The target was an ATP-cone domain-containing protein from the Parcubacteria group, possibly a single domain of it. The binding site lay almost entirely on helices, and the binder was an antibody Fv with a heavy chain (HC) and a light chain (LC).

Target sequence: MATQVIKKDGSKQPFDAEKIKRAIQGAAQEAGLPEDKASQVATQVSSVVVAQADAQEEIATSEIQSMILAELDKVEPSVSAAWRAYEASKS

Starting Fv: VH: EVQLVESGGGLVQPGGSLRLSCAASGFTLSVGHMNWVRQAPGKGLEWVGQIRTKVNSYTTHYAESVKGRFTISRDDSKNSLYLQMNSLKTEDTAVYYCARFGTLFIPENYWGQGTTVTVSS VL: DIVMTQTPLSLSVTPGQPASISCKSSQSLLSSNGYNYLNWVLQKPGQSPQRLIYEASKRDSGVPDRFSGSGSGTDFTLKISRVEAEDVGVYYCMQSYSGYTFGQGTKLEIK

Predicted starting complex, target first:
């Protein structure tokens, strides 16, 4: 059974692991990582987040983001810093 | 609306200095790397350099043709980008554009209107 | 340094006819995760450059669907299915894999 993502508006979508990997790879580029390292970080972090999400029937978008940032804080703090800086610029 | 507006171009003699400015509006400059690109008269586009974000300690990279002579800086509080050009040569004559190149995370791509620098005796 | 080579450097096209521009890179622009760091940029006469295509094949907002990008790795193509007068200008491919490098440009004219 595929995990469902609960969006901010209450709607649901199937969990999309590739969307998560793409976002992490892009954030690694924003953090200035070379391409091979950015790809490694994206693969590593997305794998952890997918495993954690697979343990749940439903997961909020905000919880997915928290999982991503928590793992990035361990693996590549410069990437989580870039992600947080972007999110803060939207307020 | 999103805009990048360059200013500070003009006529300068070889060996002189000039400072270009780029003012951003309609988006937050601070979260993206910023680039300068130039175009000599009748020629193609040439990347000049890049300045990275605060989380990257504002590191800079330059094309070999300008290294040691040009310095890129930014003031995120003013949403502005700068290019200090020293020891100018006639081959630096070009229209200079500031640009934000899109990435997978922040895909938006913006170019300014350009400012003309002429280095001539 | 990644060298970008465009062909042709000049193209003269009758309105309504297709156009095709090739771009080759000296090394692969494909990430291990499958993303191609290849962009197409148009500079219309008297205007600043504007991006048309990113990630080899994705059209920017507002770009007509007669423009399409294809290719992967080292070989990329921009196609215009039916050239219109507003399409005149110089087309550049640009890699963003490692640093940034532009091709020489392809000047498109109406015949």
């Amino acid at each position: 059974m595929a995990t469902q993502v609960i969006k901010k508006d209450g709607s649901k979508q199937p969990f999309d692991a590739e969307k998560i990997k793409r976002a992490i790879q892009g954030a690694a580029q924003e953090a200035g990582l070379p391409e091979d390292k950015a790809s490694q970080v994206a693969t590593q972090v997305s794998s952890v987040v997918v495993a954690q999400a697979d343990a749940q029937e439903e997961i909020a978008t905000s919880e997915i983001q928290s999982m991503i940032l928590a793992e990035l804080d361990k693996v590549e703090p410069s990437v989580s810093a870039a992600w947080r800086a972007y999110e803060a610029s939207k307020s | 609306e999103v805009q990048l507006v360059e200013s500070g171009g003009g006529l300068v003699q070889p060996g002189g200095s000039l400072r270009l400015s780029c003012a951003a509006s309609g988006f937050t400059l601070s979260v993206g790397h910023m680039n300068w690109v130039r175009q000599a008269p009748g020629k193609g586009l040439e990347w000049v350099g890049q300045i990275r974000t605060k989380v990257n300690s504002y590191t800079t990279h330059y094309a070999e043709s300008v290294k040691g002579r040009f310095t890129i800086s930014r003031d995120d509080s003013k949403n502005s980008l700068y290019l200090q050009m020293n020891s100018l040569k006639t081959e630096d004559t070009a229209v200079y554009y500031c640009a934000r190149f899109g990435t997978l995370f922040i895909p938006e791509n913006y170019w300014g209107q350009g400012t003309t620098v002429t280095v001539s005796s | 340094d990644i060298v970008m080579t465009q062909t042709p450097l000049s193209l003269s096209v009758t309105p309504g006819q297709p156009a095709s521009i090739s771009c080759k890179s000296s090394q692969s622009l494909l990430s291990s995760n499958g993303y191609n760091y290849l962009n197409w940029v148009l500079q219309k006469p008297g205007q600043s450059p504007q991006r048309l295509i990113y990630e080899a094949s994705k059209r920017d907002s507002g770009v007509p669907d007669r423009f399409s990008g294809s290719g992967s790795g080292t070989d990329f193509t921009l196609k215009i299915s039916r050239v219109e007068a507003e399409d005149v200008g110089v087309y550049y491919c640009m890699q963003s894999y490692s640093g940034y490098t532009f091709g020489q440009g392809t000047k498109l004219e109406i015949k």

The site included target residues from Glu18 to Ala31, the loop residue Gly32, and parts of Glu35 to Thr43 and Ser78 to Ser89. Numbering was sequential along each chain, without an antibody scheme. Every gain, loss or lack of effect described here was a computational estimate, as was every structure, and none was measured. Each mutant was made from, and compared with, the best design so far, termed the incumbent.

The predicted result of HC p.Phe105Leu, in CDR-H3, was an improvement. Phenylalanine had rested against target Gly26, Ala27, Glu30, Trp83 and Tyr86, and leucine kept all of these except Trp83. HC Leu104 gained contact with target Gln29, while HC Val31 lost target Tyr86, HC Ile106 lost target Glu30, and LC Ser32 lost its hydrogen bond to target Ser39. The benefit despite these losses suggested that a smaller aliphatic side chain fitted better against the helix. This mutant became the incumbent.

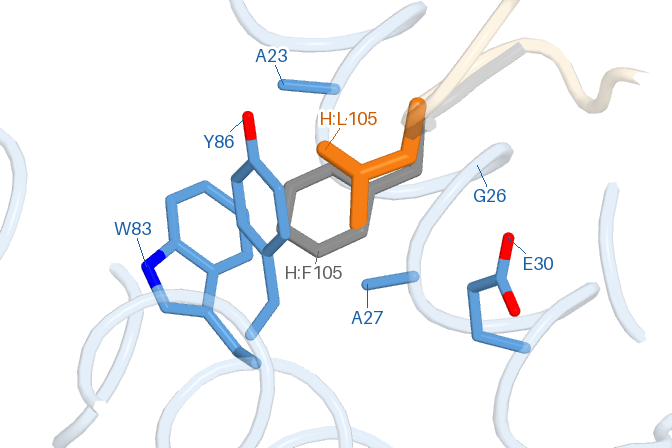
HC p.Phe105Leu, with the old side chain in gray, the new one in orange, and target residues including Gly26, Ala27, Trp83 and Tyr86 in blue. These views use one predicted model apiece and draw its polar contacts as dashes; a bond that most other predictions lack is treated as absent in the text.

For predicted binding, LC p.Asn33His in CDR-L1 was highly detrimental. The asparagine had hydrogen-bonded to target Gln25, Thr43 and the Ser39 backbone, and had also touched target Lys21. The mutant could not be placed on the target with confidence. A bulkier imidazole probably could not reproduce the bonding geometry of the small amide, and asparagine was retained.

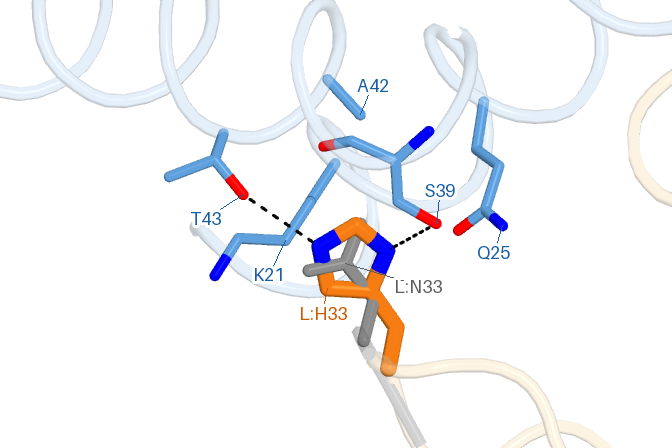
LC p.Asn33His beside target Lys21, Gln25, Ser39 and Thr43.

HC p.Leu105Tyr was of interest because it severely impaired modelled binding. Leucine had lain against target Gly26, Ala27, Glu30 and Tyr86, whereas tyrosine yielded no reliable complex. Because phenylalanine had been accommodated here, the ring alone was an unlikely explanation. The added hydroxyl may have crowded the site or been buried without a partner. Leucine stayed.

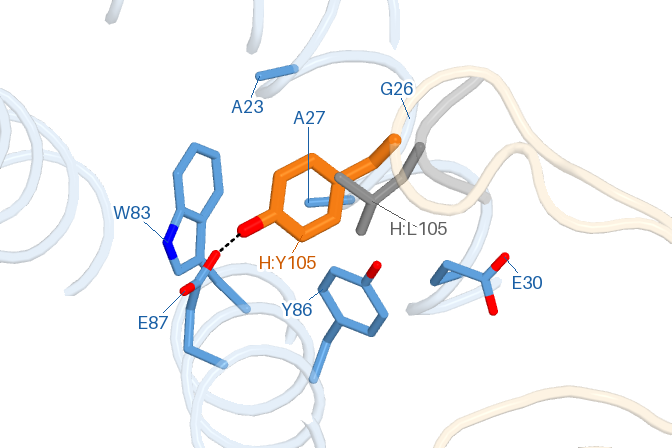
HC p.Leu105Tyr among target Gly26, Ala27, Glu30, Trp83 and Tyr86.

Computed affinity after HC p.Thr103Lys, in CDR-H3, stood far below that of the incumbent, which was kept. Threonine had both touched and hydrogen-bonded to target Glu30, and the mutant had no dependable binding arrangement. Although lysine could in principle pair with glutamate, it was probably too long for a position served by a short hydroxyl side chain.

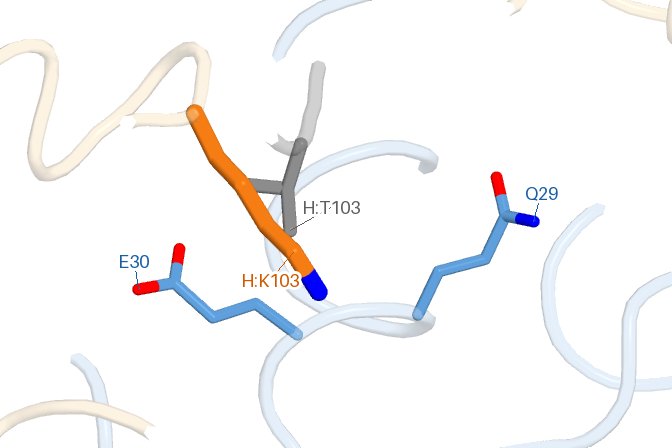
HC p.Thr103Lys with target Gln29 and Glu30.

When HC p.Leu104Phe was introduced into CDR-H3 of the incumbent, predicted binding was weakened. Phenylalanine preserved leucine's contacts with target Arg22, Gln25 and Gln29, including the backbone hydrogen bond to the last, and added target Gly26. HC Ile106 regained target Glu30, and LC Tyr35 bonded to the target Arg22 backbone. However, LC Asn33 lost its packing against target Gln25, and LC Tyr37 its hydrogen bond to target Gln29. The ring may thus have disturbed neighbouring interactions worth more than those it added, and it was not adopted.

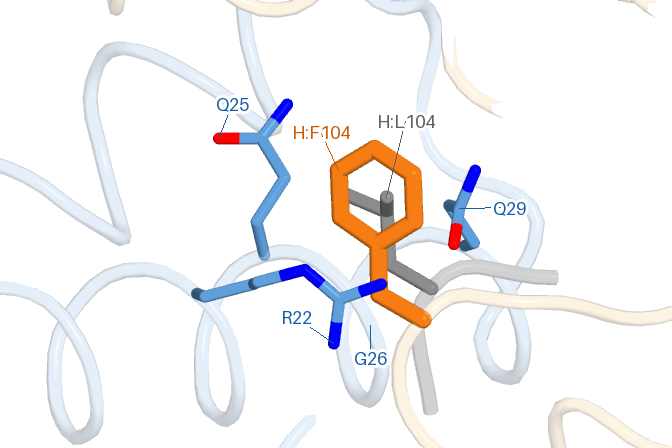
HC p.Leu104Phe against target Arg22, Gln25, Gly26 and Gln29.

LC p.Tyr97Asn, in CDR-L3, amounted to a predicted setback. Tyrosine had leaned on target Glu35, which asparagine scarcely reached, and LC Ser31 lost its contact with the same glutamate. The aromatic ring apparently supplied reach and surface that a short amide lacked, and tyrosine was kept.

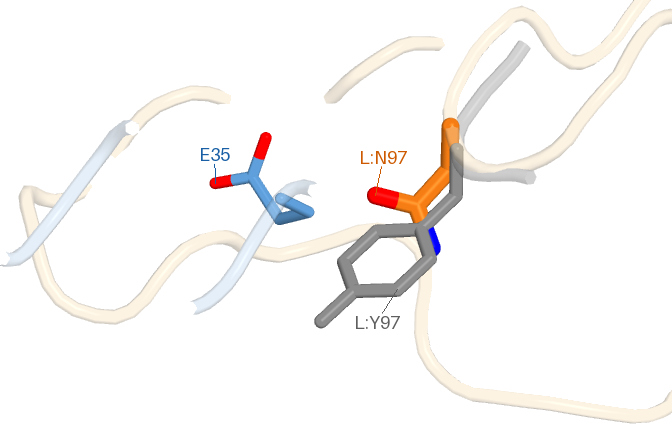
LC p.Tyr97Asn near target Glu35.

For modelled binding, HC p.Leu105Pro was strongly detrimental. Leucine's contacts with target Gly26, Ala27, Glu30 and Tyr86 gave way to a complex too uncertain to interpret. Proline restricts the backbone and lacks an amide hydrogen, so it may have distorted CDR-H3 while also filling less space. The incumbent was unchanged.

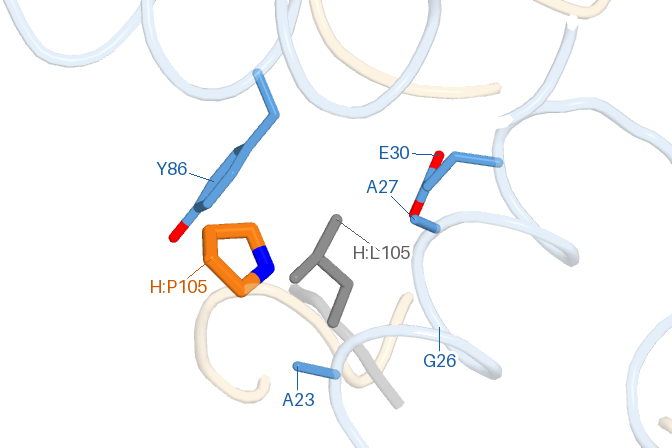
HC p.Leu105Pro laid onto the earlier design's pose, with target Gly26, Ala27, Glu30 and Tyr86.

LC p.Ser32Asp, in CDR-L1, merited attention because it added a charge yet hardly moved predicted binding. Serine only grazed target Ser39 in the incumbent, and aspartate did the same. The carboxylate presumably remained exposed to solvent, with little to gain or lose. The substitution was not carried forward.

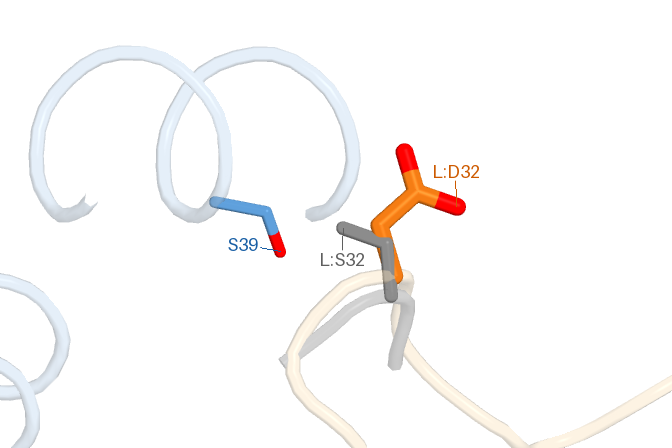
LC p.Ser32Asp near target Ser39.

Expected affinity after HC p.Thr28Ala, in CDR-H1, stood about level with that of the incumbent. Threonine had touched target Ser89, whereas alanine made no consistent contact with the target. This interaction at the edge of the site therefore seemed to contribute little. Threonine remained in place.

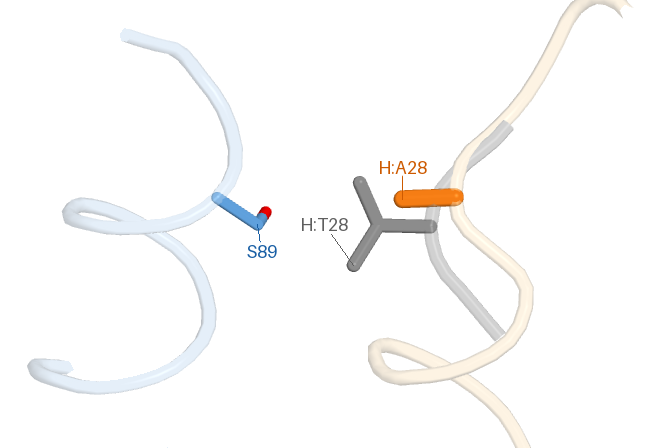
HC p.Thr28Ala with target Ser89.

When LC p.Glu55Asp was introduced into CDR-L2, computed binding was greatly weakened. Glutamate had formed a salt bridge with target Arg22, and no trustworthy placement emerged for the mutant. Aspartate carries the same charge on a chain shorter by one methylene, which suggested that reach mattered and charge alone was insufficient. Glutamate was retained.

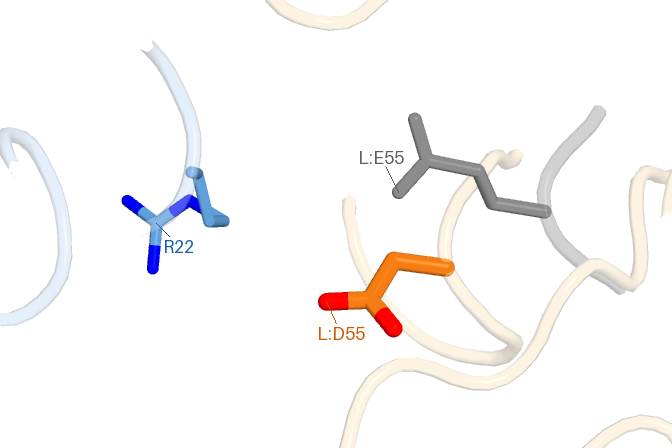
LC p.Glu55Asp beside target Arg22.

The predicted result of LC p.Ser31Gly, in CDR-L1, was a large setback. Serine had sat against target Glu35, but the mutant's position on the target was unresolved. That small contact hardly explained so great an effect, although glycine may have loosened the loop bearing LC Asn33 and LC Tyr37. Serine stayed.

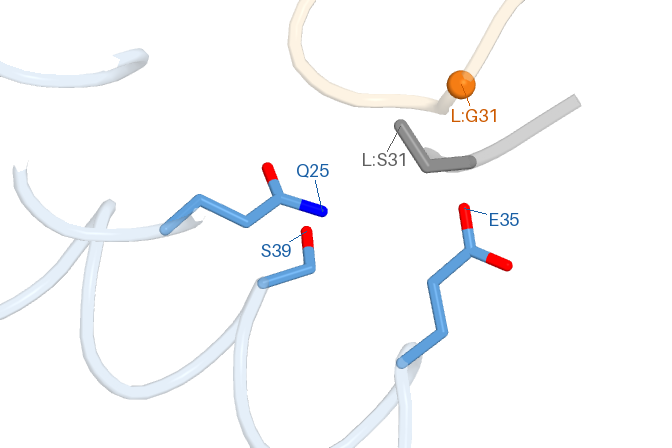
LC p.Ser31Gly with target Gln25, Glu35 and Ser39.

For predicted binding, HC p.Val31Ile in CDR-H1 was essentially neutral. Isoleucine kept valine's contacts with target Ala85 and Ser89 and extended to target Tyr86, while HC Asn56 gained a hydrogen bond to the target Ala31 backbone. There appeared to be room for the extra carbon, but the added contacts brought no clear benefit, and valine was kept.

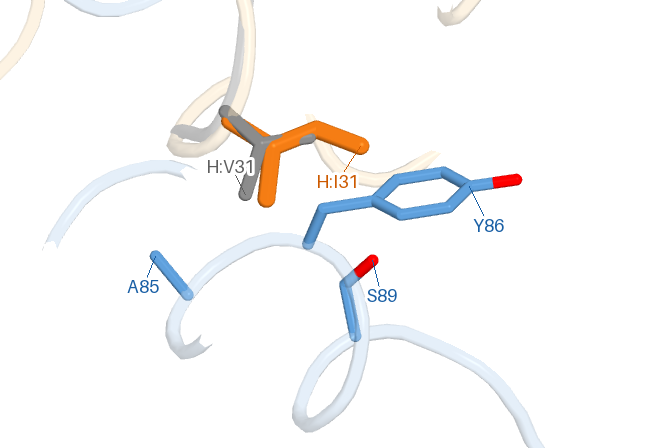
HC p.Val31Ile against target Ala85, Tyr86 and Ser89.

LC p.Ser31Phe was informative because it sharply impaired computed binding. Serine had contacted target Glu35, whereas phenylalanine gave no credible bound structure, possibly because the ring did not fit. Taken with the glycine mutant, this suggested a need for a small side chain that neither crowded the target nor left the loop too flexible. The incumbent stood.

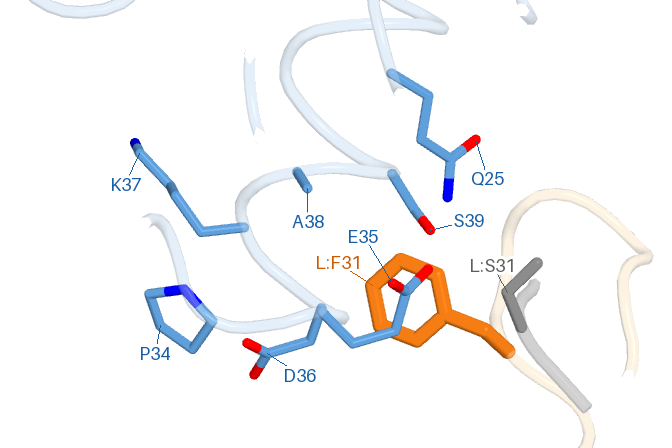
LC p.Ser31Phe superimposed on the earlier design's pose, with target Gln25 and Pro34 through Ser39.

Modelled affinity after HC p.Leu104Ser fell far below that of the incumbent. Leucine had covered target Arg22, Gln25 and Gln29, and the mutant could not be positioned reliably. These polar target side chains have aliphatic stems, which serine was probably too small and polar to cover. Since phenylalanine had also fared worse, a medium-sized hydrophobic residue seemed to fit best, and leucine remained.

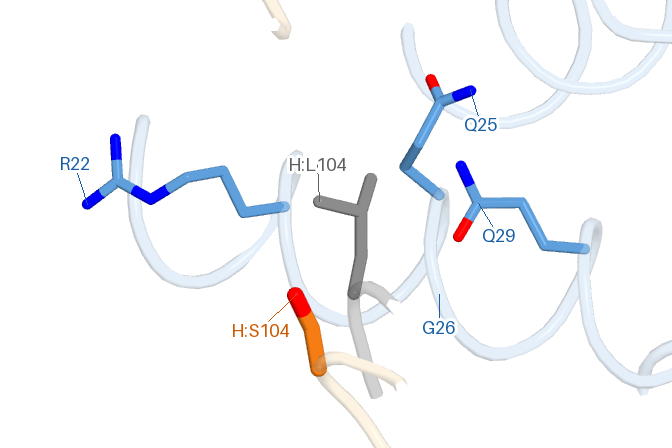
HC p.Leu104Ser among target Arg22, Gln25, Gly26 and Gln29.

When HC p.His33Phe was introduced into CDR-H1, predicted binding was improved. In the incumbent, histidine had hydrogen-bonded to the target Gln29 backbone and touched target Glu30. Phenylalanine gave up the bond but lay against both target Glu30 and Gly32. A nonpolar ring may have covered this junction of helix and loop at a lower cost of shedding water. This mutant became the incumbent.

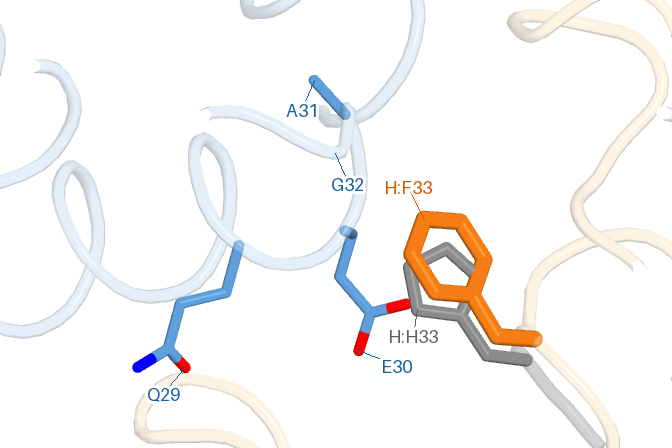
HC p.His33Phe beside target Gln29, Glu30, Ala31 and Gly32.

The best design overall carried HC p.Phe105Leu and HC p.His33Phe. Its predicted binding was far better than that of the starting Fv, and its interface was modelled with moderate confidence.

Final Fv: VH: EVQLVESGGGLVQPGGSLRLSCAASGFTLSVGFMNWVRQAPGKGLEWVGQIRTKVNSYTTHYAESVKGRFTISRDDSKNSLYLQMNSLKTEDTAVYYCARFGTLLIPENYWGQGTTVTVSS VL: DIVMTQTPLSLSVTPGQPASISCKSSQSLLSSNGYNYLNWVLQKPGQSPQRLIYEASKRDSGVPDRFSGSGSGTDFTLKISRVEAEDVGVYYCMQSYSGYTFGQGTKLEIK

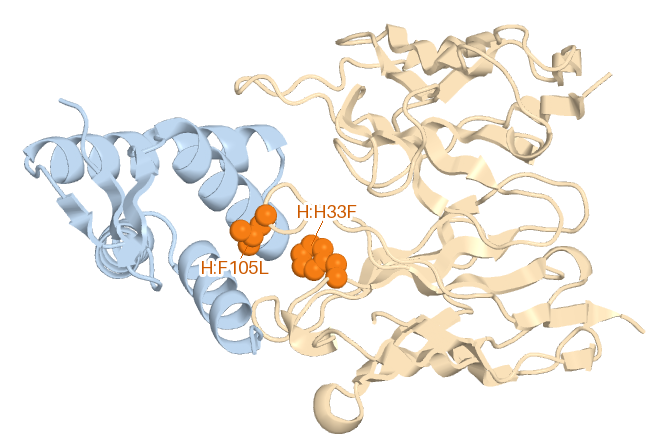
The whole final complex, with the target in pale blue, the binder in pale orange, and the side chains of HC Phe33 and HC Leu105 as orange spheres.

The predictions favored a compact hydrophobic centre, with HC Leu105 against target Ala23, Gly26, Ala27 and Tyr86, HC Leu104 across target Arg22, Gln25 and Gln29, and the nonpolar ring of HC Phe33 over target Glu30 and Gly32. Around it they favored polar groups of suitable length: the HC Thr103 hydroxyl at target Glu30, the LC Asn33 amide at target Gln25, Ser39 and Thr43, and the LC Glu55 carboxylate at target Arg22. Target Glu35 was best served by aromatic LC Tyr97 and small LC Ser31. The final model also showed hydrogen bonds from LC Tyr37 to target Gln25, Gln29 and Glu35, and a salt bridge from HC Arg100 to target Glu30, although neither binder position was varied.

HC Thr28, HC Val31 and LC Ser32 each tolerated the substitution tried. The predictions disfavored aromatic residues or proline in place of HC Leu105, phenylalanine or serine for HC Leu104, and glycine or a large ring for LC Ser31. They likewise weighed against bulkier replacements for HC Thr103 and LC Asn33, and shorter ones for LC Glu55 and LC Tyr97.